How does an antibody grip a surface crowded with aspartate and glutamate? Carboxylates hold water tightly, and a binder that covers them has to pay for displacing it. That is the problem posed by this site on the small ribosomal subunit protein eS6 from Salarchaeum. The structures and binding effects here are a model's educated guesses, not measurements.

Target: MATFDVVVADPEAGESHQFEVDGQDANRFLGRELGDEVDGDAVGLTGYTVELTGGSDAAGRPMRSDVRGSGLADLLLEGGPGFNPSRDGERKRVSVRGREVSEDTAQLNVKITEYGEDSVDALLGEDEESE

Starting antibody Fv: VH: QVQLVQSGAEVKKPGASVKVSCKASGYTFLNYRISWVRQAPGQGIEWMGWIRLVSGITNYAQKVQGRVTMTTDRSTSTAYMDLRSLRSDDTAVYYCARQPPINIIPPGEYTNRYVWGQGTTVTVSS VL: DVVMTQSPLSLPVTLGQPASISCRSSQSLLASNGSNRLNWFQQRPGQSPRRLIYKASIRDSGVPDRFSGSGSGTDFTLKISRVEAEDVGFYYCMQDFQEPYTFGGGTKVEIK

A model of the two together, with the target as the first chain:
Amino acid sequence: MATFDVVVADPEAGESHQFEVDGQDANRFLGRELGDEVDGDAVGLTGYTVELTGGSDAAGRPMRSDVRGSGLADLLLEGGPGFNPSRDGERKRVSVRGREVSEDTAQLNVKITEYGEDSVDALLGEDEESE
Amino acid sequence: QVQLVQSGAEVKKPGASVKVSCKASGYTFLNYRISWVRQAPGQGIEWMGWIRLVSGITNYAQKVQGRVTMTTDRSTSTAYMDLRSLRSDDTAVYYCARQPPINIIPPGEYTNRYVWGQGTTVTVSS
Amino acid sequence: DVVMTQSPLSLPVTLGQPASISCRSSQSLLASNGSNRLNWFQQRPGQSPRRLIYKASIRDSGVPDRFSGSGSGTDFTLKISRVEAEDVGFYYCMQDFQEPYTFGGGTKVEIK
């Protein structure tokens, strides 16, 4: 079974939230590609919509939208996911993942694109002791 | 303090139905999963399924699929488990348990708590 | 279904002595994000279960530090470093790696 760490960016609040997602909720991400929208219910945001913006496997190899499938590819990168050059013109051959979410995926990045009726705080709960 | 308070004990005949309630108190009714499990006399614990409180999404164990319906009422902060076509081997203590809404990372101290109801004894006998 | 096997089934211990409970799963509980999806629950006599440990080794808030969990993949252990009278009861492992969630058969801890 897939279990993902999902980072949800909230553009309106300027915040992010991180969740562990498993079971049927994780299944909503399997087979989806970077750029796809997913029902926010998969991350506990009932009534919301989120968009896949990135991810990585357990070894930290990043997903790239320009690589088809879910498999590994060795790319000569000038920048972007997988390589932050230290000087202009620097390139490096790195292993990356394709754009499709699979059971090899460990982390996903999404952003909220449509907001629901309940606030994010109401759905996720404030971490306060009840009286 | 968060508590789950279940409805009282029930005695039923084979073929009847039972509906057990599980009311959350002391905290707001958030997007938690409520799991239902049962423990027959002298036996271990068997998971029956869960329901997501806000969305109403359910997942039932195959052994009870077709006989169980789980529902929620957000206005009363109550989850329900309805088990139909009762048999003598359904005699058990039934528990509801609140799972964290999603495993927030890092875990919140209060929202990460796994909370159990007190149990509801259901006896099925002729 | 993932089968969870506990041993021993009965564990009489002397107060102040250590106790160790084994749990084995029929398949790996190691999820793709690196977490081991194994929980330990305590059920004191006449009470509801209470979670002690999640993700194999993380102690829940309010659980005494004499309880510790270890293991990975298919083999897991709950340890009580010094058994106290309040530790009497049943202990269950439970996997939440895949549905249906399944429990071990339980281990009865009692004072000699």

H: and L: mark the antibody's heavy and light chains, and residues without a prefix belong to the target. Numbering runs sequentially along each chain, without an antibody numbering scheme. Each round modifies the running best and is compared with it.

## Round 1: H:I57L

H:I57, in CDR-H2, grazes Q24, R28 and D41. What does swapping it for leucine do?

Prediction: The change is neutral and is not kept. Leucine skims the same residues, so the exact branching probably matters little here.

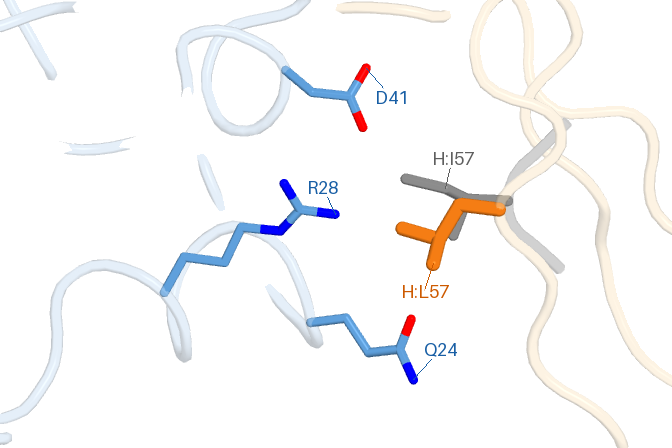
H:I57L near Q24, R28 and D41, with the old side chain gray, the new one orange and target residues blue. These views use one predicted model apiece and draw its polar contacts as dashes; the text follows the consensus of the predictions, so the two can differ.

## Round 2: L:R37P/L:Q98K

L:R37 forms salt bridges with E20 and D22, while L:Q98 rests against M1. How do proline and lysine fare in their places?

Prediction: Binding is impaired, and the pair is dropped. The model cannot place this complex reliably. Proline cannot make salt bridges and may distort CDR-L1, but the lysine could also contribute.

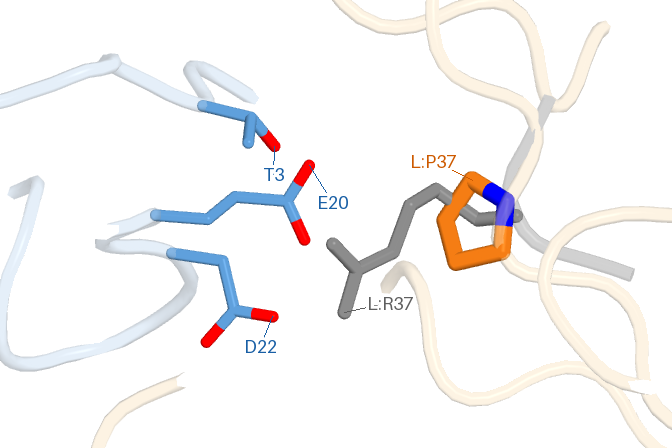
L:R37P with T3, E20 and D22.

## Round 3: L:S32N

L:S32, in CDR-L1, hydrogen-bonds to the backbone of T3 and T105. What happens with the larger asparagine?

Prediction: Computed binding goes up, making this the running best. Asparagine keeps those bonds and also reaches A2. Elsewhere, H:R33 gains a bond to the D22 backbone and H:I57 settles against D41, while H:R52 lets go of D41. The benefit may come from both local fit and this wider adjustment.

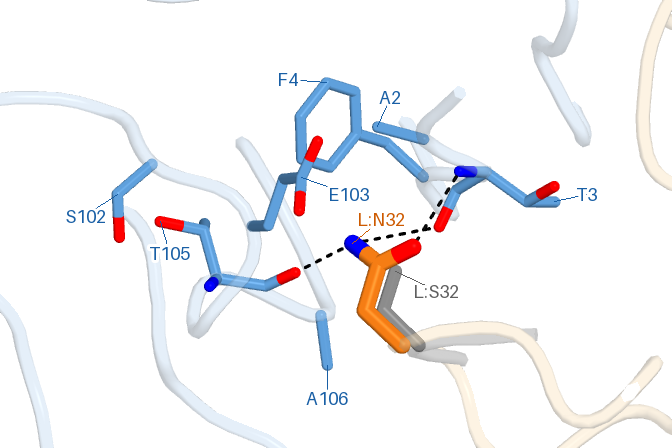
L:S32N with A2, T3 and T105.

## Round 4: H:N31T

H:N31, in CDR-H1, hydrogen-bonds to T46 and the backbone of G44 and L123. Can threonine do the same job?

Prediction: The change is deleterious, so asparagine stays. Threonine holds on to L123 but loses G44 and T46. Its short hydroxyl side chain probably cannot bridge these segments as an amide can.

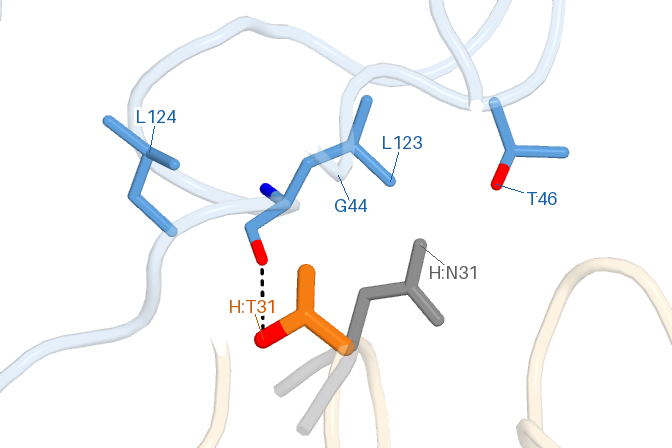
H:N31T with G44, T46 and L123.

## Round 5: L:N33S

L:N33 lies against T3 and D5 and hydrogen-bonds to D5 and E20. Is serine an equivalent?

Prediction: Computed binding falls sharply, and the change is rejected. No dependable binding geometry emerges. Serine likely lacks the reach and hydrogen-bond donors to link acids on two target strands.

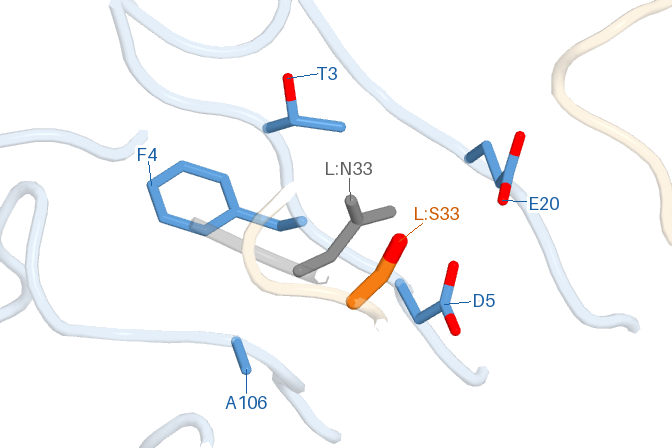
L:N33S with T3, D5 and E20.

## Round 6: H:Y110A/L:Y101G

H:Y110 leans on D127, and L:Y101 brushes D22. What follows from removing both rings?

Prediction: The pair is harmful and is set aside. Alanine only grazes E128, and glycine makes no lasting contact. Lost packing or weaker support for the loops could be responsible, at either position.

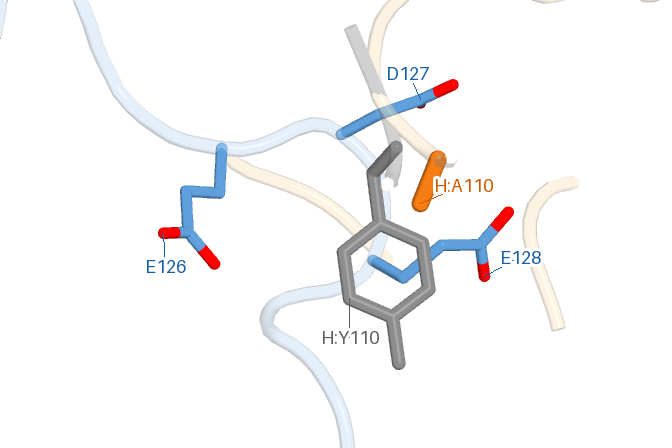
H:Y110A with E126, D127 and E128.

## Round 7: H:G26N/L:R37V

H:G26 lightly touches E131, and L:R37 pairs with E20 and D22. How do asparagine and valine compare?

Prediction: They strongly impair binding and are discarded. Asparagine finds no steady partner, and valine merely skims T3. As in round 2, lost salt bridges are a plausible cause, though neither round changes L:R37 alone.

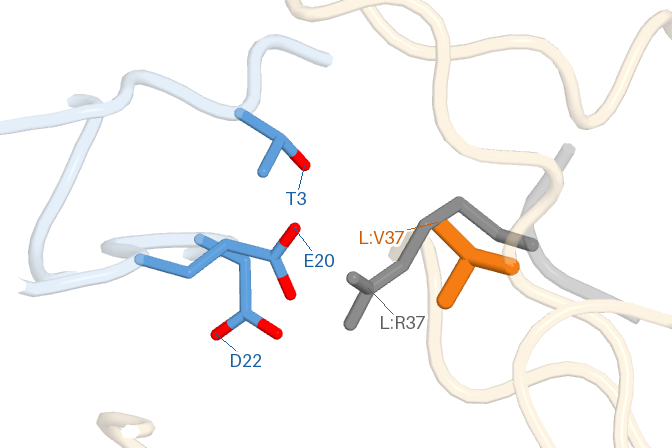
L:R37V with T3, E20 and D22.

## Round 8: H:Y27G/H:R52N

H:Y27 sits against D127, and H:R52 forms a salt bridge with D25. What do glycine and asparagine offer here?

Prediction: Computed binding drops steeply, so neither is kept. Both positions lose their hold on the target. The missing charge and the missing ring could each contribute.

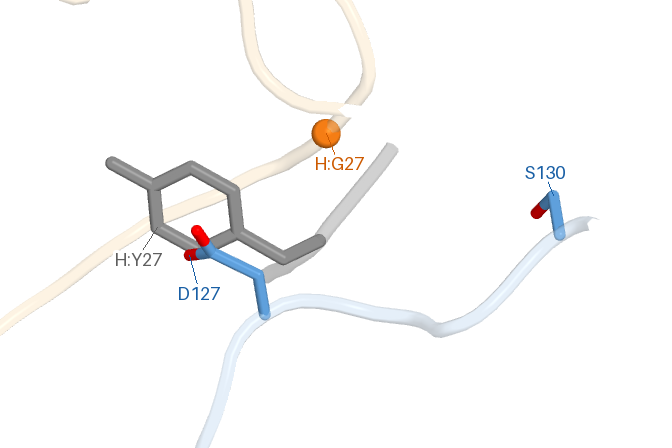
H:Y27G with D127 and S130.

## Round 9: H:Y27R/L:N32E

H:Y27 contacts D127, while L:N32 touches A2 and bonds to the backbone of T3 and T105. What if both become charged?

Prediction: The pair is very deleterious and is rejected. The model finds no convincing arrangement of the complex. Glutamate cannot donate hydrogen bonds and may be repelled by nearby E103, but the arginine could share the blame.

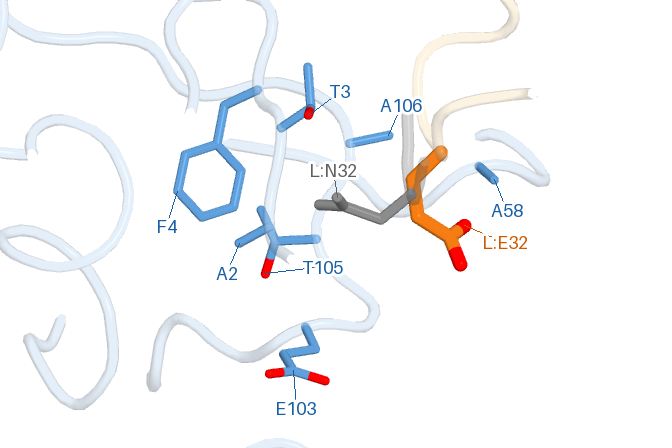
L:N32E with A2, T3, E103 and T105.

## Round 10: H:N59S

H:N59 makes glancing contact with Q24. Does shortening it to serine matter?

Prediction: The change is harmless but brings no gain, and the running best stands. Serine touches Q24 just as lightly, suggesting that this position carries little load.

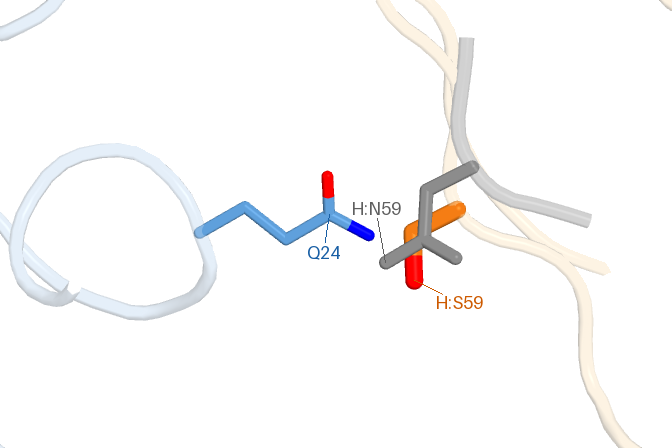
H:N59S beside Q24.

## Round 11: H:N103Y/H:T111L

In CDR-H3, H:N103 nestles against F19 and L124 and bonds to the L124 backbone, while H:T111 contacts E126. What do bulkier side chains do?

Prediction: Binding improves, and the pair joins L:S32N in the running best. Tyrosine keeps F19 and the backbone bond, and now packs against E126, as leucine also does. H:L30 gains contact with A122 and G125, and H:Y32 bonds to the G125 backbone, although H:Y110 leaves D127. Better packing around the start of the target's tail may explain the gain, but neither change can be credited alone.

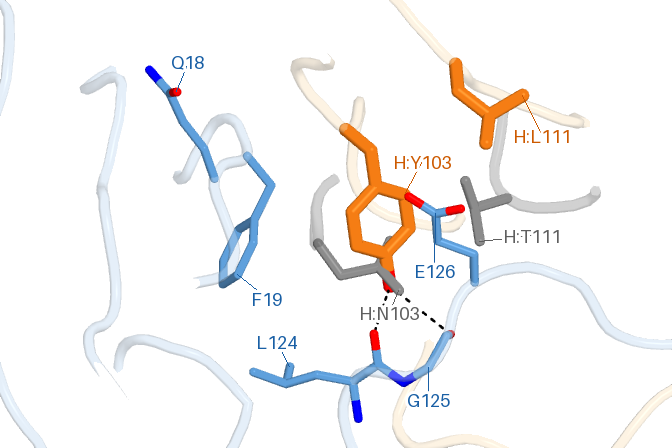
H:N103Y/H:T111L with F19, L124 and E126, with the old binder laid onto the new pose.

## Round 12: H:L30I/H:R98K

H:L30 covers A122 and G125, and H:R98 forms a salt bridge with D127. Are their close chemical relatives interchangeable with them?

Prediction: Computed binding goes down, and the pair is dropped. Isoleucine shifts to L124, G125 and E126, while lysine fails to hold D127. Arginine's geometry may matter beyond its charge, though the altered packing could also be costly.

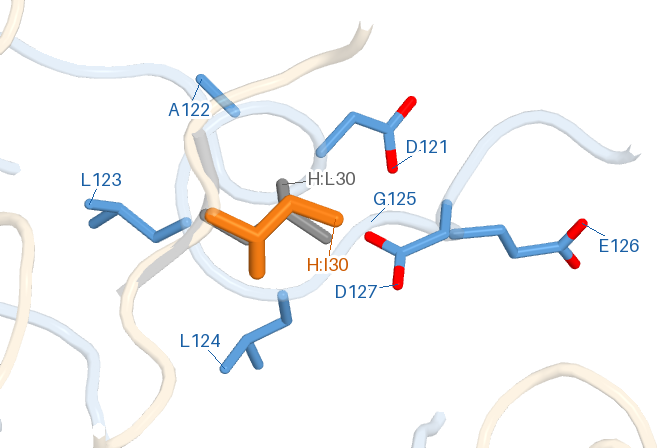
H:L30I with A122, L124, G125 and E126.

## Round 13: H:I105V/H:R113W

H:I105 just reaches E126, and H:R113 lies against D127. How do valine and tryptophan fare?

Prediction: Together they are harmful and are not carried forward. Valine gains packing and a backbone hydrogen bond with Q18, but tryptophan has no stable target contact. Losing a positive charge beside the acidic tail may outweigh that gain, though the effects cannot be separated.

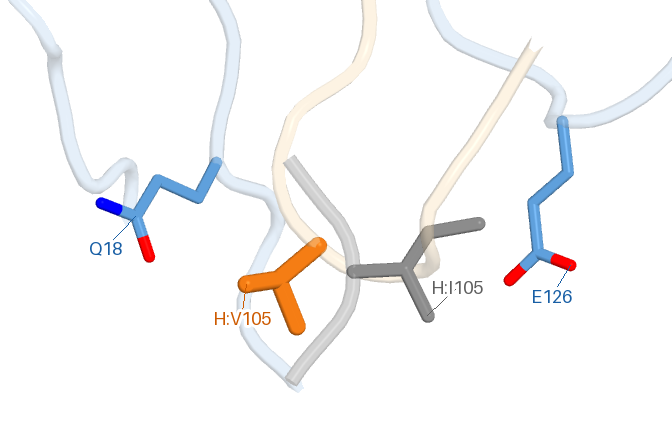
H:I105V with Q18 and E126.

## Round 14: H:R52G

H:R52 still pairs with D25. What happens when only this side chain is removed?

Prediction: Binding is severely impaired, so arginine stays. Glycine loses the salt bridge, and nearby H:S55 and H:I57 slip off T46 and D41. This fits round 8 and suggests that H:R52 anchors CDR-H2.

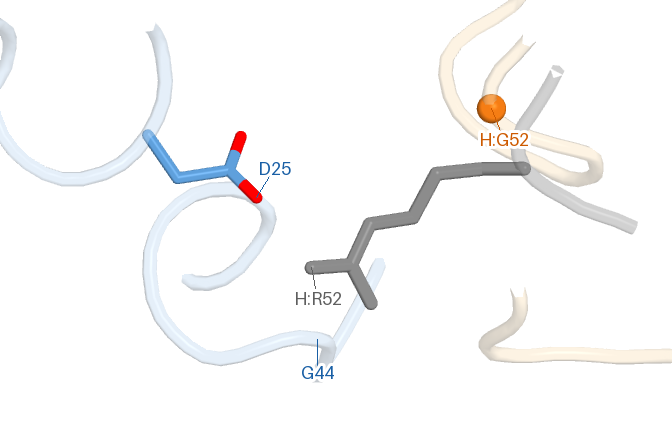
H:R52G with D25 and G44.

## Round 15: H:R33G

H:R33 forms salt bridges with D22 and D25 and bonds to the D22 backbone. What does glycine do here?

Prediction: The change is deleterious and is rejected, though it costs less than H:R52G. Glycine makes none of those contacts. New links from H:R52 to the D41 backbone and from H:R113 to E129 may partly compensate.

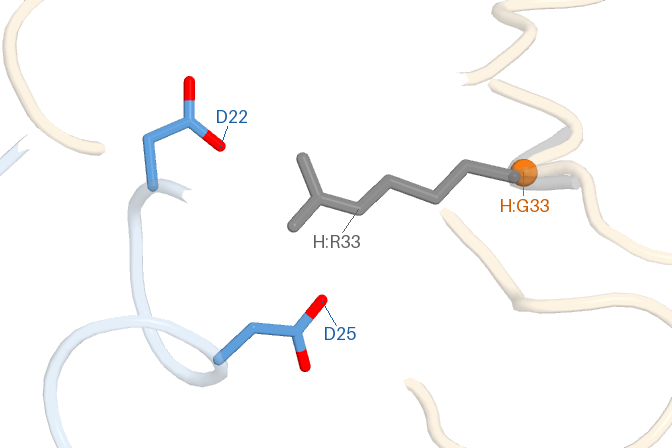
H:R33G with D22 and D25.

## Round 16: L:K55Y/L:E99W

L:K55 forms a salt bridge with E20, while L:E99 brushes M1, G23 and Q24. How do aromatic residues suit these positions?

Prediction: Computed binding goes down a long way, and the pair is discarded. Tyrosine touches and hydrogen-bonds to E20, and tryptophan rests on M1. A neutral hydrogen bond may be a poor substitute for the salt bridge, but tryptophan's bulk could also be at fault.

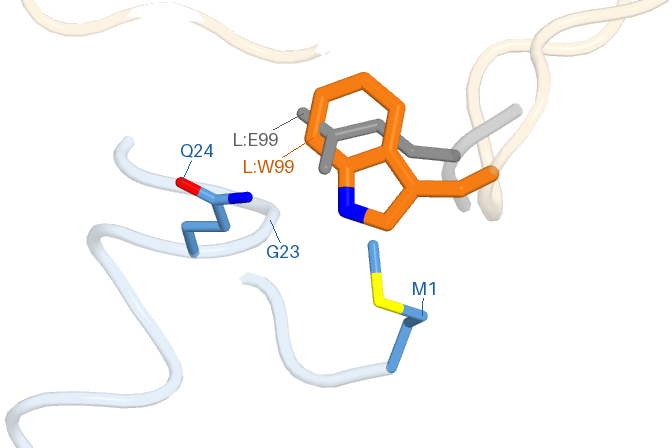
L:E99W with M1, G23 and Q24.

## What this target wants

The best design overall comes from round 11 and carries H:N103Y/H:T111L/L:S32N. It is predicted to bind far better than the start, with moderate confidence in the modelled interface.

Final design: VH: QVQLVQSGAEVKKPGASVKVSCKASGYTFLNYRISWVRQAPGQGIEWMGWIRLVSGITNYAQKVQGRVTMTTDRSTSTAYMDLRSLRSDDTAVYYCARQPPIYIIPPGEYLNRYVWGQGTTVTVSS VL: DVVMTQSPLSLPVTLGQPASISCRSSQSLLANNGSNRLNWFQQRPGQSPRRLIYKASIRDSGVPDRFSGSGSGTDFTLKISRVEAEDVGFYYCMQDFQEPYTFGGGTKVEIK

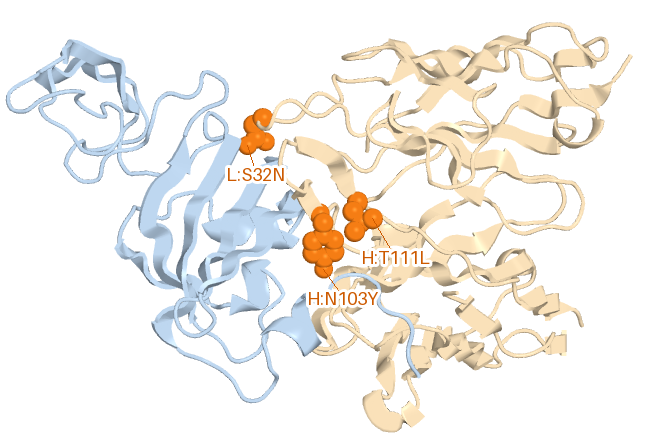
The final complex, with the target pale blue, the binder pale orange and side chains that differ from the start as orange spheres.

The predictions favor positive charges facing the target's acids. The clearest cases are H:R52 at D25 and H:R33 at D22 and D25. Paired changes also point, less firmly, to L:R37 at E20 and D22, L:K55 at E20, and H:R98 and H:R113 at D127.

They also favor asparagine at H:31, L:32 and L:33, where an amide can link neighboring stretches of the target. Around F19 and E126, the larger H:Y103 and H:L111 are favored as a pair. The lightly engaged H:57 and H:59 tolerate conservative swaps.

The changes to avoid, by these predictions, are those that strip a positive charge from its acidic partner or shorten a bridging asparagine to serine or threonine.